# Reading a Lysine-Studded Hairpin Surface

## The chemical problem

Our target is a helix-hairpin-helix DNA-binding motif class 1 domain-containing protein from Psychrosphaera haliotis. The site we care about is awkward in an instructive way. Its loops are rich in glycine, so they offer exposed backbone but few side chains to grip. Around them sit lysines on one side and glutamates on the other. A binder therefore has to satisfy backbone polar groups, match two opposite charges in different places, and still find something to pack against.

Target sequence: MKSSVQNTKLDVNAATAEQLVSIKGIGPSKAAAIIKYRNEIGGFTSIEELVEVKGIGQKALANLKLFLKV

The binder is an antibody Fv, with a heavy chain, HC, and a light chain, LC.

Starting binder, HC and LC: VH: EVQLVESGGALVQPGRSLRLSCAASGFTFSKFGMHWVRQAPGKGLEWVSGIYMSGRKTGYADSVKGRFTISRDNAKNSLYLQVNSLRAEDTALYYCVKERGSDPTDTINTMSFAYWGQGTLVTVSS VL: DIVMTQFPLSLPVTPGEPASISCRSSQSLLDSDGDNWLDWYLQKPGQSPQLLIYLASNRASGVPDRFSGSGSGTDFTLKISRVEAEDVGVYYCMQDTEGYTFGQGTRLEIK

Numbering simply runs along each chain as shown. Everything here, structures and outcomes alike, is computed by a predictive model; nothing has been tested at the bench.

In the starting model, HC CDR-H2 faces the target's glutamates, CDR-H3 runs along the loop from Lys54 to Lys59, and LC CDR-L1 reaches Ser29 and Lys30. Each variant is compared with the parent sequence, meaning the best design so far.

## The CDR-H3 tip and CDR-L1

We begin in HC CDR-H3 with D103S, which trades a negative charge for a small, neutral, polar side chain. The D103S variant is predicted to bind the target more avidly than the parent sequence, so Ser103 is carried forward. Yet position 103 itself hardly changes: Asp or Ser, it only grazes the target's Gln58 and Lys59. The visible gain is next door, where the backbone of HC Ser102 picks up a hydrogen bond to Gln58. That is a clue, not a full explanation.

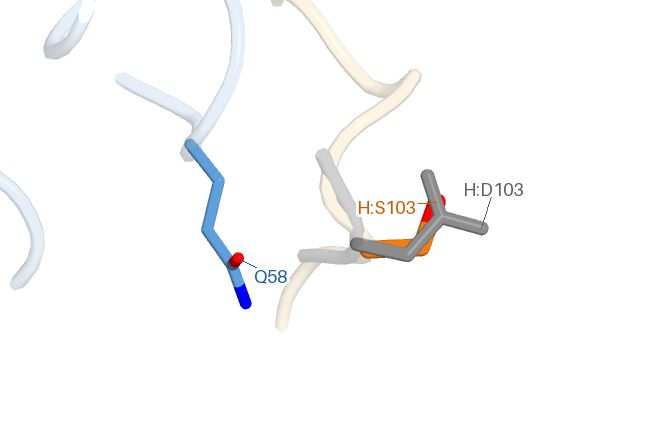
Close-up of HC D103S beside target Gln58, with the old side chain in gray, the new one in orange and target residues in blue. In every panel, a dashed line is a polar contact in that particular model; the discussion ignores those that don't recur across predictions.

The next variant pairs two swaps, S103K in HC and S32D in LC CDR-L1. Looking at S103K/S32D, the predicted binding verdict is neutral, and the parent sequence stays. HC Lys103 still only skims Gln58. LC Ser32 bonds to target Ser29 through both its backbone and its side chain; Asp32 keeps a side-chain bond to the Ser29 backbone and packs there too. Elsewhere, HC Pro104 gains a backbone pairing with Lys59, while HC Ser54, Arg56 and Ser102 each lose a hydrogen bond. Gains and losses may roughly cancel, but the pair can't be separated.

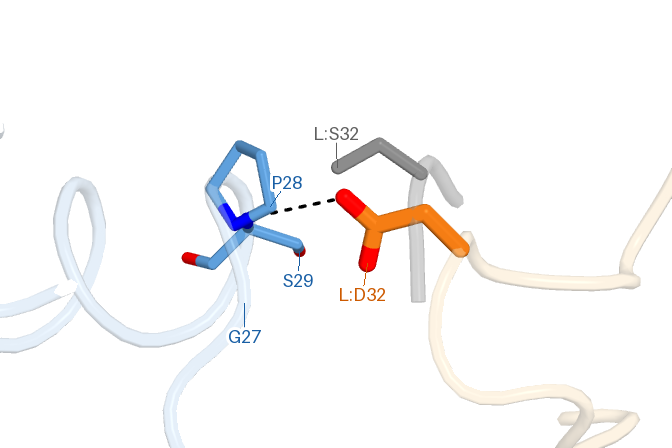
Close-up of LC S32D with target Gly27, Pro28 and Ser29.

Staying in CDR-L1, we come to D33L in LC, an acid replaced by a greasy side chain of similar size. The expected effect of D33L is unfavorable for binding, and Asp33 stays. In the parent sequence, the Asp33 side chain hydrogen-bonds the backbone of Ser29 and Lys30 and forms a salt bridge with Lys30. Leu33 keeps only some packing on Ser29. The likely reason is plain: leucine has neither the charge nor the polarity to replace those bonds.

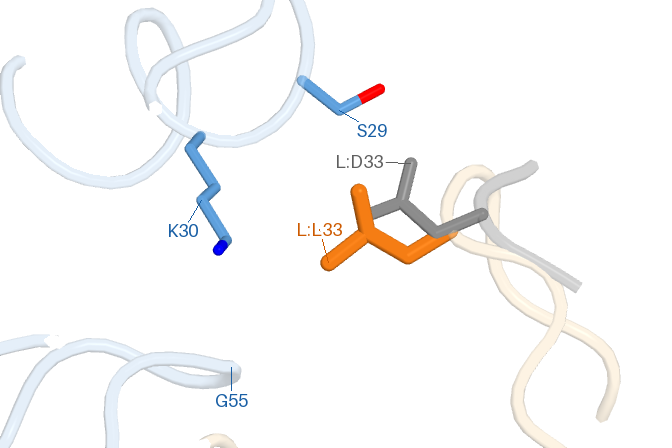
Close-up of LC D33L near target Ser29, Lys30 and Gly55, with the old binder laid onto the new pose.

## Along the CDR-H3 loop

Back in HC CDR-H3, the next variant carries S102H/P104E. It is predicted to bind less avidly than the parent sequence, which therefore stays. Ser102 starts with packing on Gly57 and hydrogen bonds to Gln58 from both its backbone and its side chain. His102 packs on Gln58 but makes none of those bonds. Meanwhile Pro104 gives up its packing on Gln58, and Glu104 just touches Lys59. The bulkier histidine may disturb a snug polar contact, but with two swaps made together, the blame is still open.

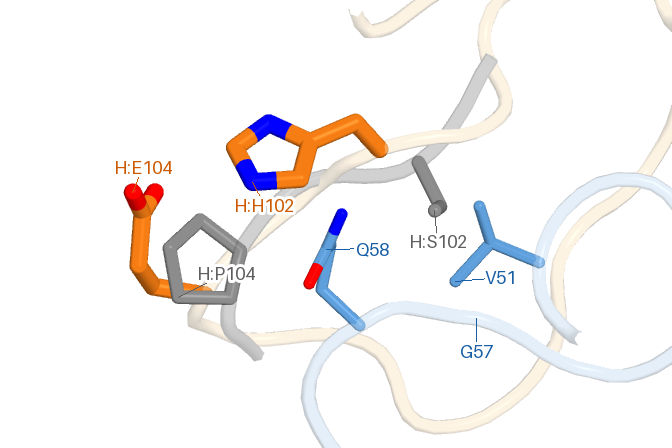
Close-up of HC S102H/P104E with target Val51, Gly57 and Gln58.

Now P104E in HC by itself. Looking at P104E, the predicted binding verdict is neutral, so Pro104 remains. Glu104 lies lightly against Gln58 and Lys59 where proline had packed on Gln58. The Ser102 backbone bond to Gln58 disappears, while HC Lys57 gains packing on Tyr37. An acid near Lys59 is reasonable chemistry, but no salt bridge forms. This result also sharpens the previous one: the loss there probably needs S102H, alone or in combination.

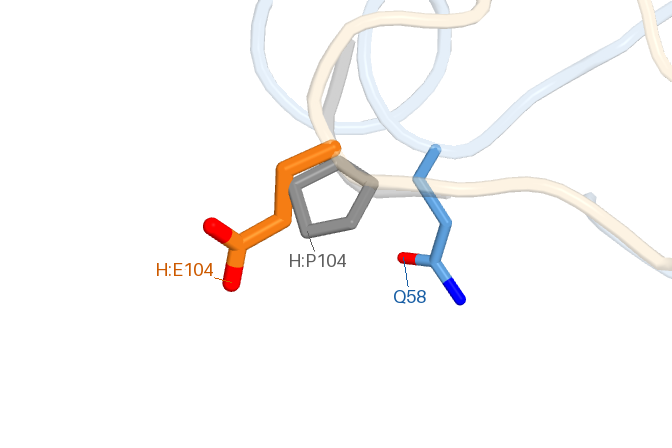
Close-up of HC P104E beside target Gln58.

Further along the same loop is N109W in HC, a modest polar side chain exchanged for a very large aromatic one. The expected effect of N109W is strongly unfavorable for binding, by a wide margin, and Asn109 stays. Asn109 uses its side chain to bond the backbone of Val51, and its own backbone pairs with Gly55. With Trp109, the model can't settle on a trustworthy placement, so there are no new contacts to interpret. The simplest inference is that tryptophan is too big for this spot.

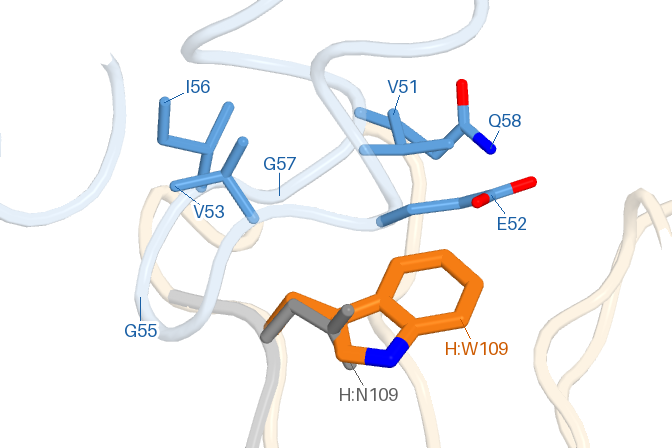
Close-up of HC N109W around target Val51, Val53, Gly55 and Ile56.

## CDR-L3 and the Lys59 end of CDR-H3

In LC CDR-L3 we meet T97E, a neutral side chain turned acidic beside a target lysine. The T97E variant is predicted to bind about as well as the parent sequence, and Thr97 is kept. Thr97 only brushes Lys54, whereas Glu97 forms a salt bridge with it and adds a backbone hydrogen bond. That looks like an upgrade on paper. But HC Arg56 loses its bond to Thr45, and HC Asn109 trades its backbone pairing with Gly55 for side-chain bonds to the backbone of Val53 and Gly55. The new charge pair may simply be offset by this reshuffling.

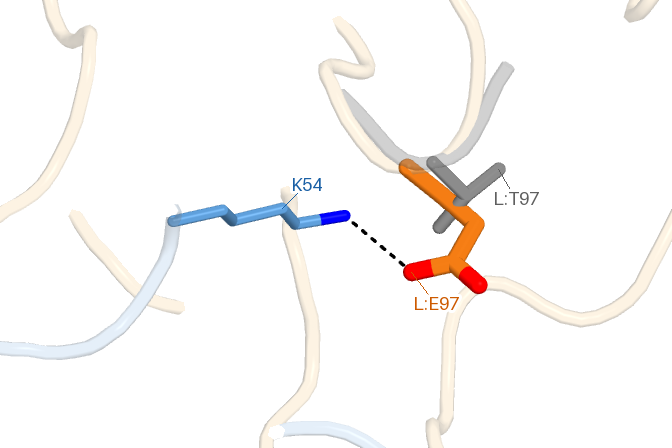
Close-up of LC T97E beside target Lys54.

Over in HC CDR-H3, T107W puts a broad aromatic ring where a small side chain had been. Looking at T107W, the predicted binding verdict is favorable, and Trp107 joins Ser103 in the parent sequence. Thr107 packs on Lys59 and pairs through its backbone with Gly57. Trp107 keeps that backbone pairing and spreads its packing over Gly25, Lys59, Ala60 and Asn63. The larger surface is the likely benefit.

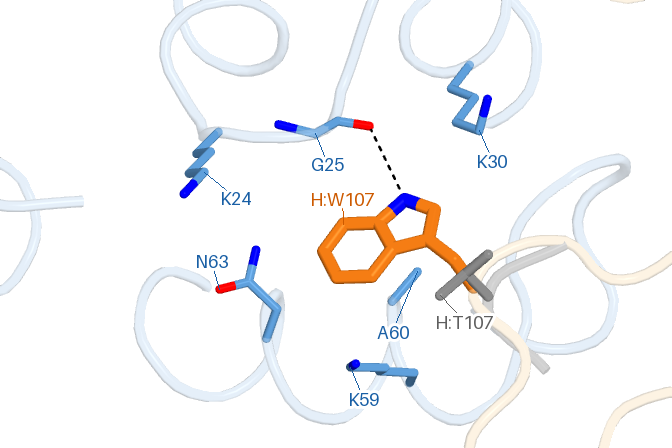
Close-up of HC T107W with target Gly25, Lys59, Ala60 and Asn63.

The same position comes up again with W107S in HC, from large aromatic to small polar. The expected effect of W107S is unfavorable for binding, so Trp107 stays. Ser107 retains the backbone pairing with Gly57 but loses all the packing on Gly25, Lys59, Ala60 and Asn63. That suggests the backbone bond isn't enough here; the side chain needs size.

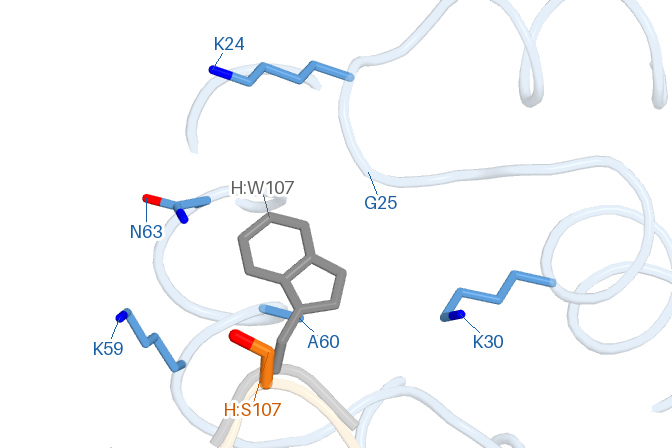
Close-up of HC W107S with target Gly25, Lys59, Ala60 and Asn63.

## CDR-L1 and CDR-H3 revisited

We return to LC position 33 with D33R, which reverses the charge. The D33R variant is predicted to bind less avidly than the parent sequence, and Asp33 stays. The bonds to the Ser29 and Lys30 backbone go, as does the salt bridge, leaving Arg33 close to Lys30. Two positive charges side by side should repel. HC Lys57 does gain a salt bridge with Glu40, though evidently not enough to compensate in the prediction.

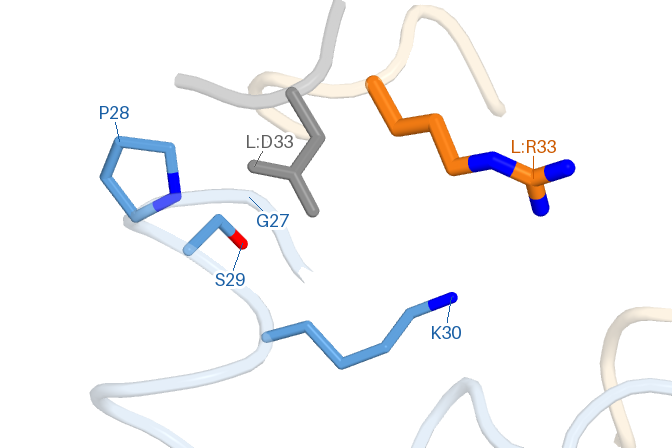
Close-up of LC D33R with target Gly27, Ser29 and Lys30.

Next, two HC CDR-H3 swaps together, S103Y/I108L. Looking at S103Y/I108L, the predicted binding verdict is unfavorable, and the parent sequence holds. The contacts don't tell us why. Tyr103 still only grazes Gln58, Leu108 packs on Gly55 just as Ile108 did, and HC Lys57 and Asn109 even gain contacts elsewhere. Nor can we say which swap matters.

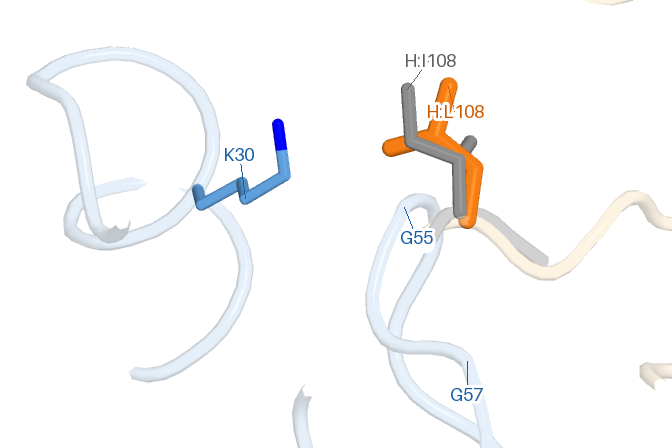
Close-up of HC I108L, from the S103Y/I108L variant, with target Lys30, Gly55 and Gly57.

LC position 33 appears once more with D33G, which removes the side chain altogether. The expected effect of D33G is unfavorable for binding, so Asp33 remains. Gly33 merely touches Ser29; the hydrogen bonds and the Lys30 salt bridge are gone. Leucine, arginine and glycine fail differently, but all three lack the acid that meets Lys30.

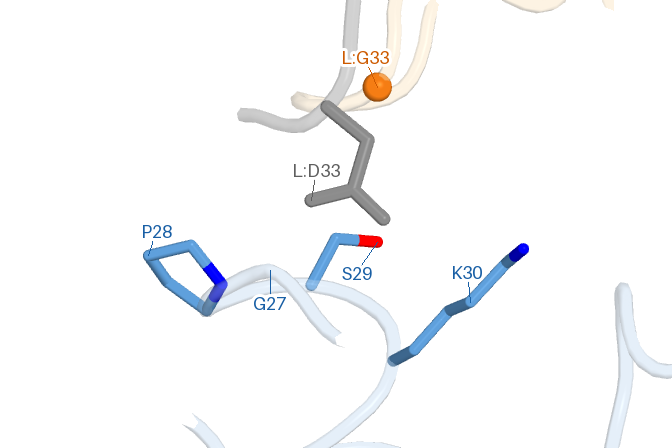
Close-up of LC D33G with target Gly27, Ser29 and Lys30.

In HC CDR-H3, D106T swaps an acid for a neutral polar residue. The D106T variant is predicted to bind about as well as the parent sequence, which is left unchanged. Asp106 pairs with Gln58 and Lys59 through its backbone, and Thr106 does exactly the same. Since the side chain contributes no listed contact in either case, a neutral result makes sense.

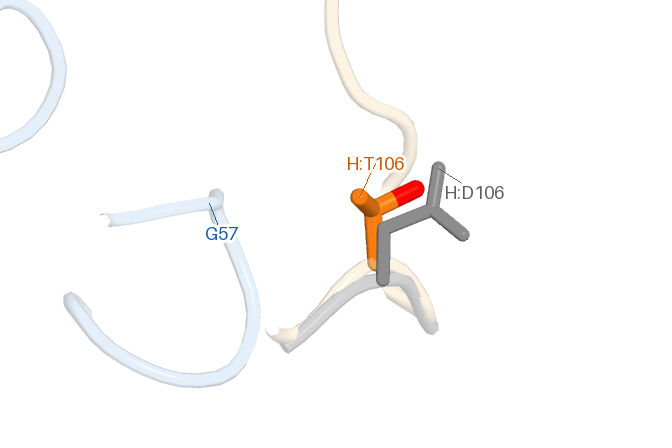
Close-up of HC D106T beside target Gly57.

Then HC W107N, an aromatic exchanged for a smaller polar side chain. Looking at W107N, the predicted binding verdict is unfavorable, and Trp107 stays. Asn107 is not idle: it keeps the Gly57 backbone pairing, packs on Lys59 and bonds the Ala60 backbone through its side chain. What it loses is the packing on Gly25 and Asn63. One new hydrogen bond probably doesn't replace that broad aromatic coverage.

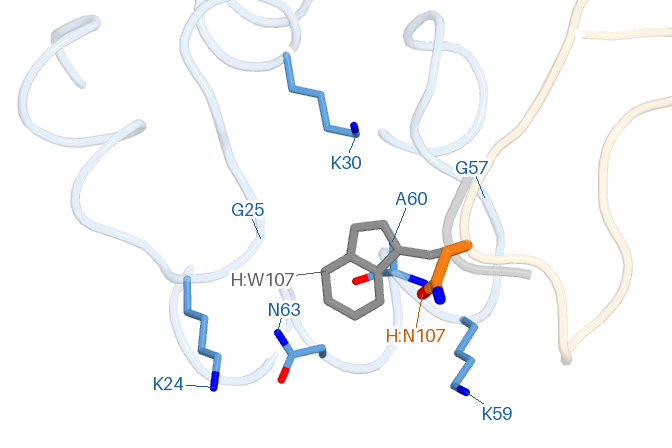
Close-up of HC W107N with target Gly25, Gly57, Lys59, Ala60 and Asn63.

## CDR-H2 and the acidic helix

Finally we turn to HC CDR-H2, with Y52M/M53R. The expected effect of Y52M/M53R is favorable for binding, and both swaps enter the parent sequence. Met52 packs on Tyr37 and Glu52, as Tyr52 did. Arg53 packs on Val51 and Glu52, as Met53 did, though the backbone bond to Glu52 is lost. HC Lys57 gains packing on Tyr37 and a salt bridge with Glu40. A positive side chain plausibly suits this acidic patch, but no salt bridge from Arg53 is seen, and the two swaps can't be credited separately.

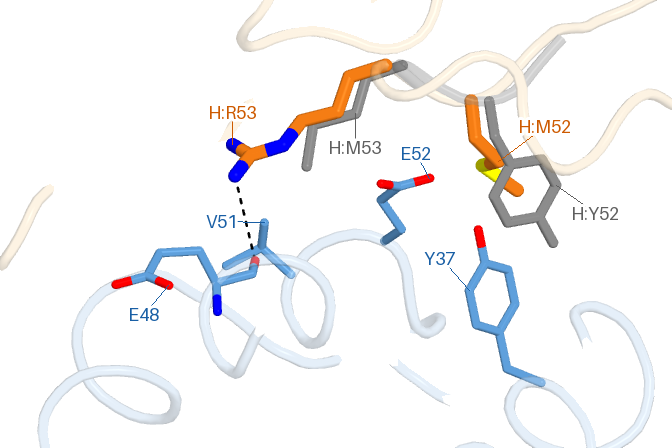
Close-up of HC Y52M/M53R with target Tyr37, Glu48, Val51 and Glu52.

## The design we end with

The overall best is this last variant, carrying Y52M, M53R, D103S and T107W in HC, with LC unchanged. It is predicted to bind far better than the starting design, and its modelled interface earns moderate confidence.

Final binder, HC and LC: VH: EVQLVESGGALVQPGRSLRLSCAASGFTFSKFGMHWVRQAPGKGLEWVSGIMRSGRKTGYADSVKGRFTISRDNAKNSLYLQVNSLRAEDTALYYCVKERGSSPTDWINTMSFAYWGQGTLVTVSS VL: DIVMTQFPLSLPVTPGEPASISCRSSQSLLDSDGDNWLDWYLQKPGQSPQLLIYLASNRASGVPDRFSGSGSGTDFTLKISRVEAEDVGVYYCMQDTEGYTFGQGTRLEIK

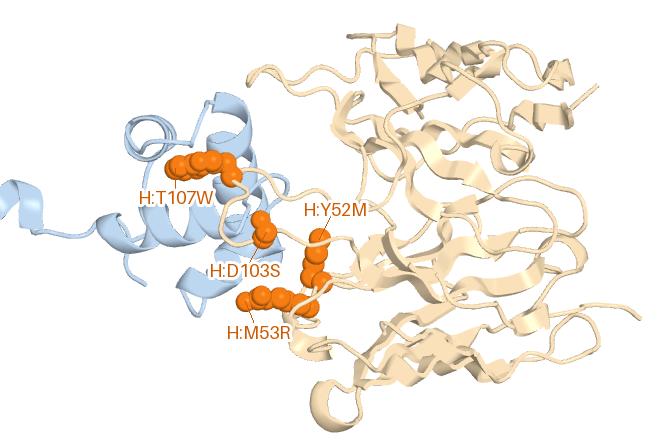
The whole final complex, with the target in pale blue, the binder in pale orange and the side chains that differ from the start as orange spheres.

## What this target wants from a binder

The predictions favor matching each patch with its own chemistry. At LC position 33, they favor an acid that can reach Lys30 and the neighboring backbone; greasy, positive and absent side chains all fare worse. At HC position 107, they favor a large aromatic over threonine, serine or asparagine, because backbone pairing with Gly57 persists in all of them while broad packing does not.

Size is not welcome everywhere. At HC position 109, the predictions favor compact, polar asparagine and strongly disfavor tryptophan. Small serine looks sensible at HC 102, though histidine was tried there only alongside another swap. At HC 103, serine is favored over aspartate, for reasons the contacts leave unclear.

Facing the glutamates, HC Arg56 and Lys57 supply positive charge, and methionine with arginine at 52 and 53 is favored as a pair. HC 104 and 106 and LC 97 look tolerant of the single swaps tried. The LC 97 case is a useful caution: a new salt bridge doesn't guarantee a better predicted binder if contacts elsewhere shift to make room for it.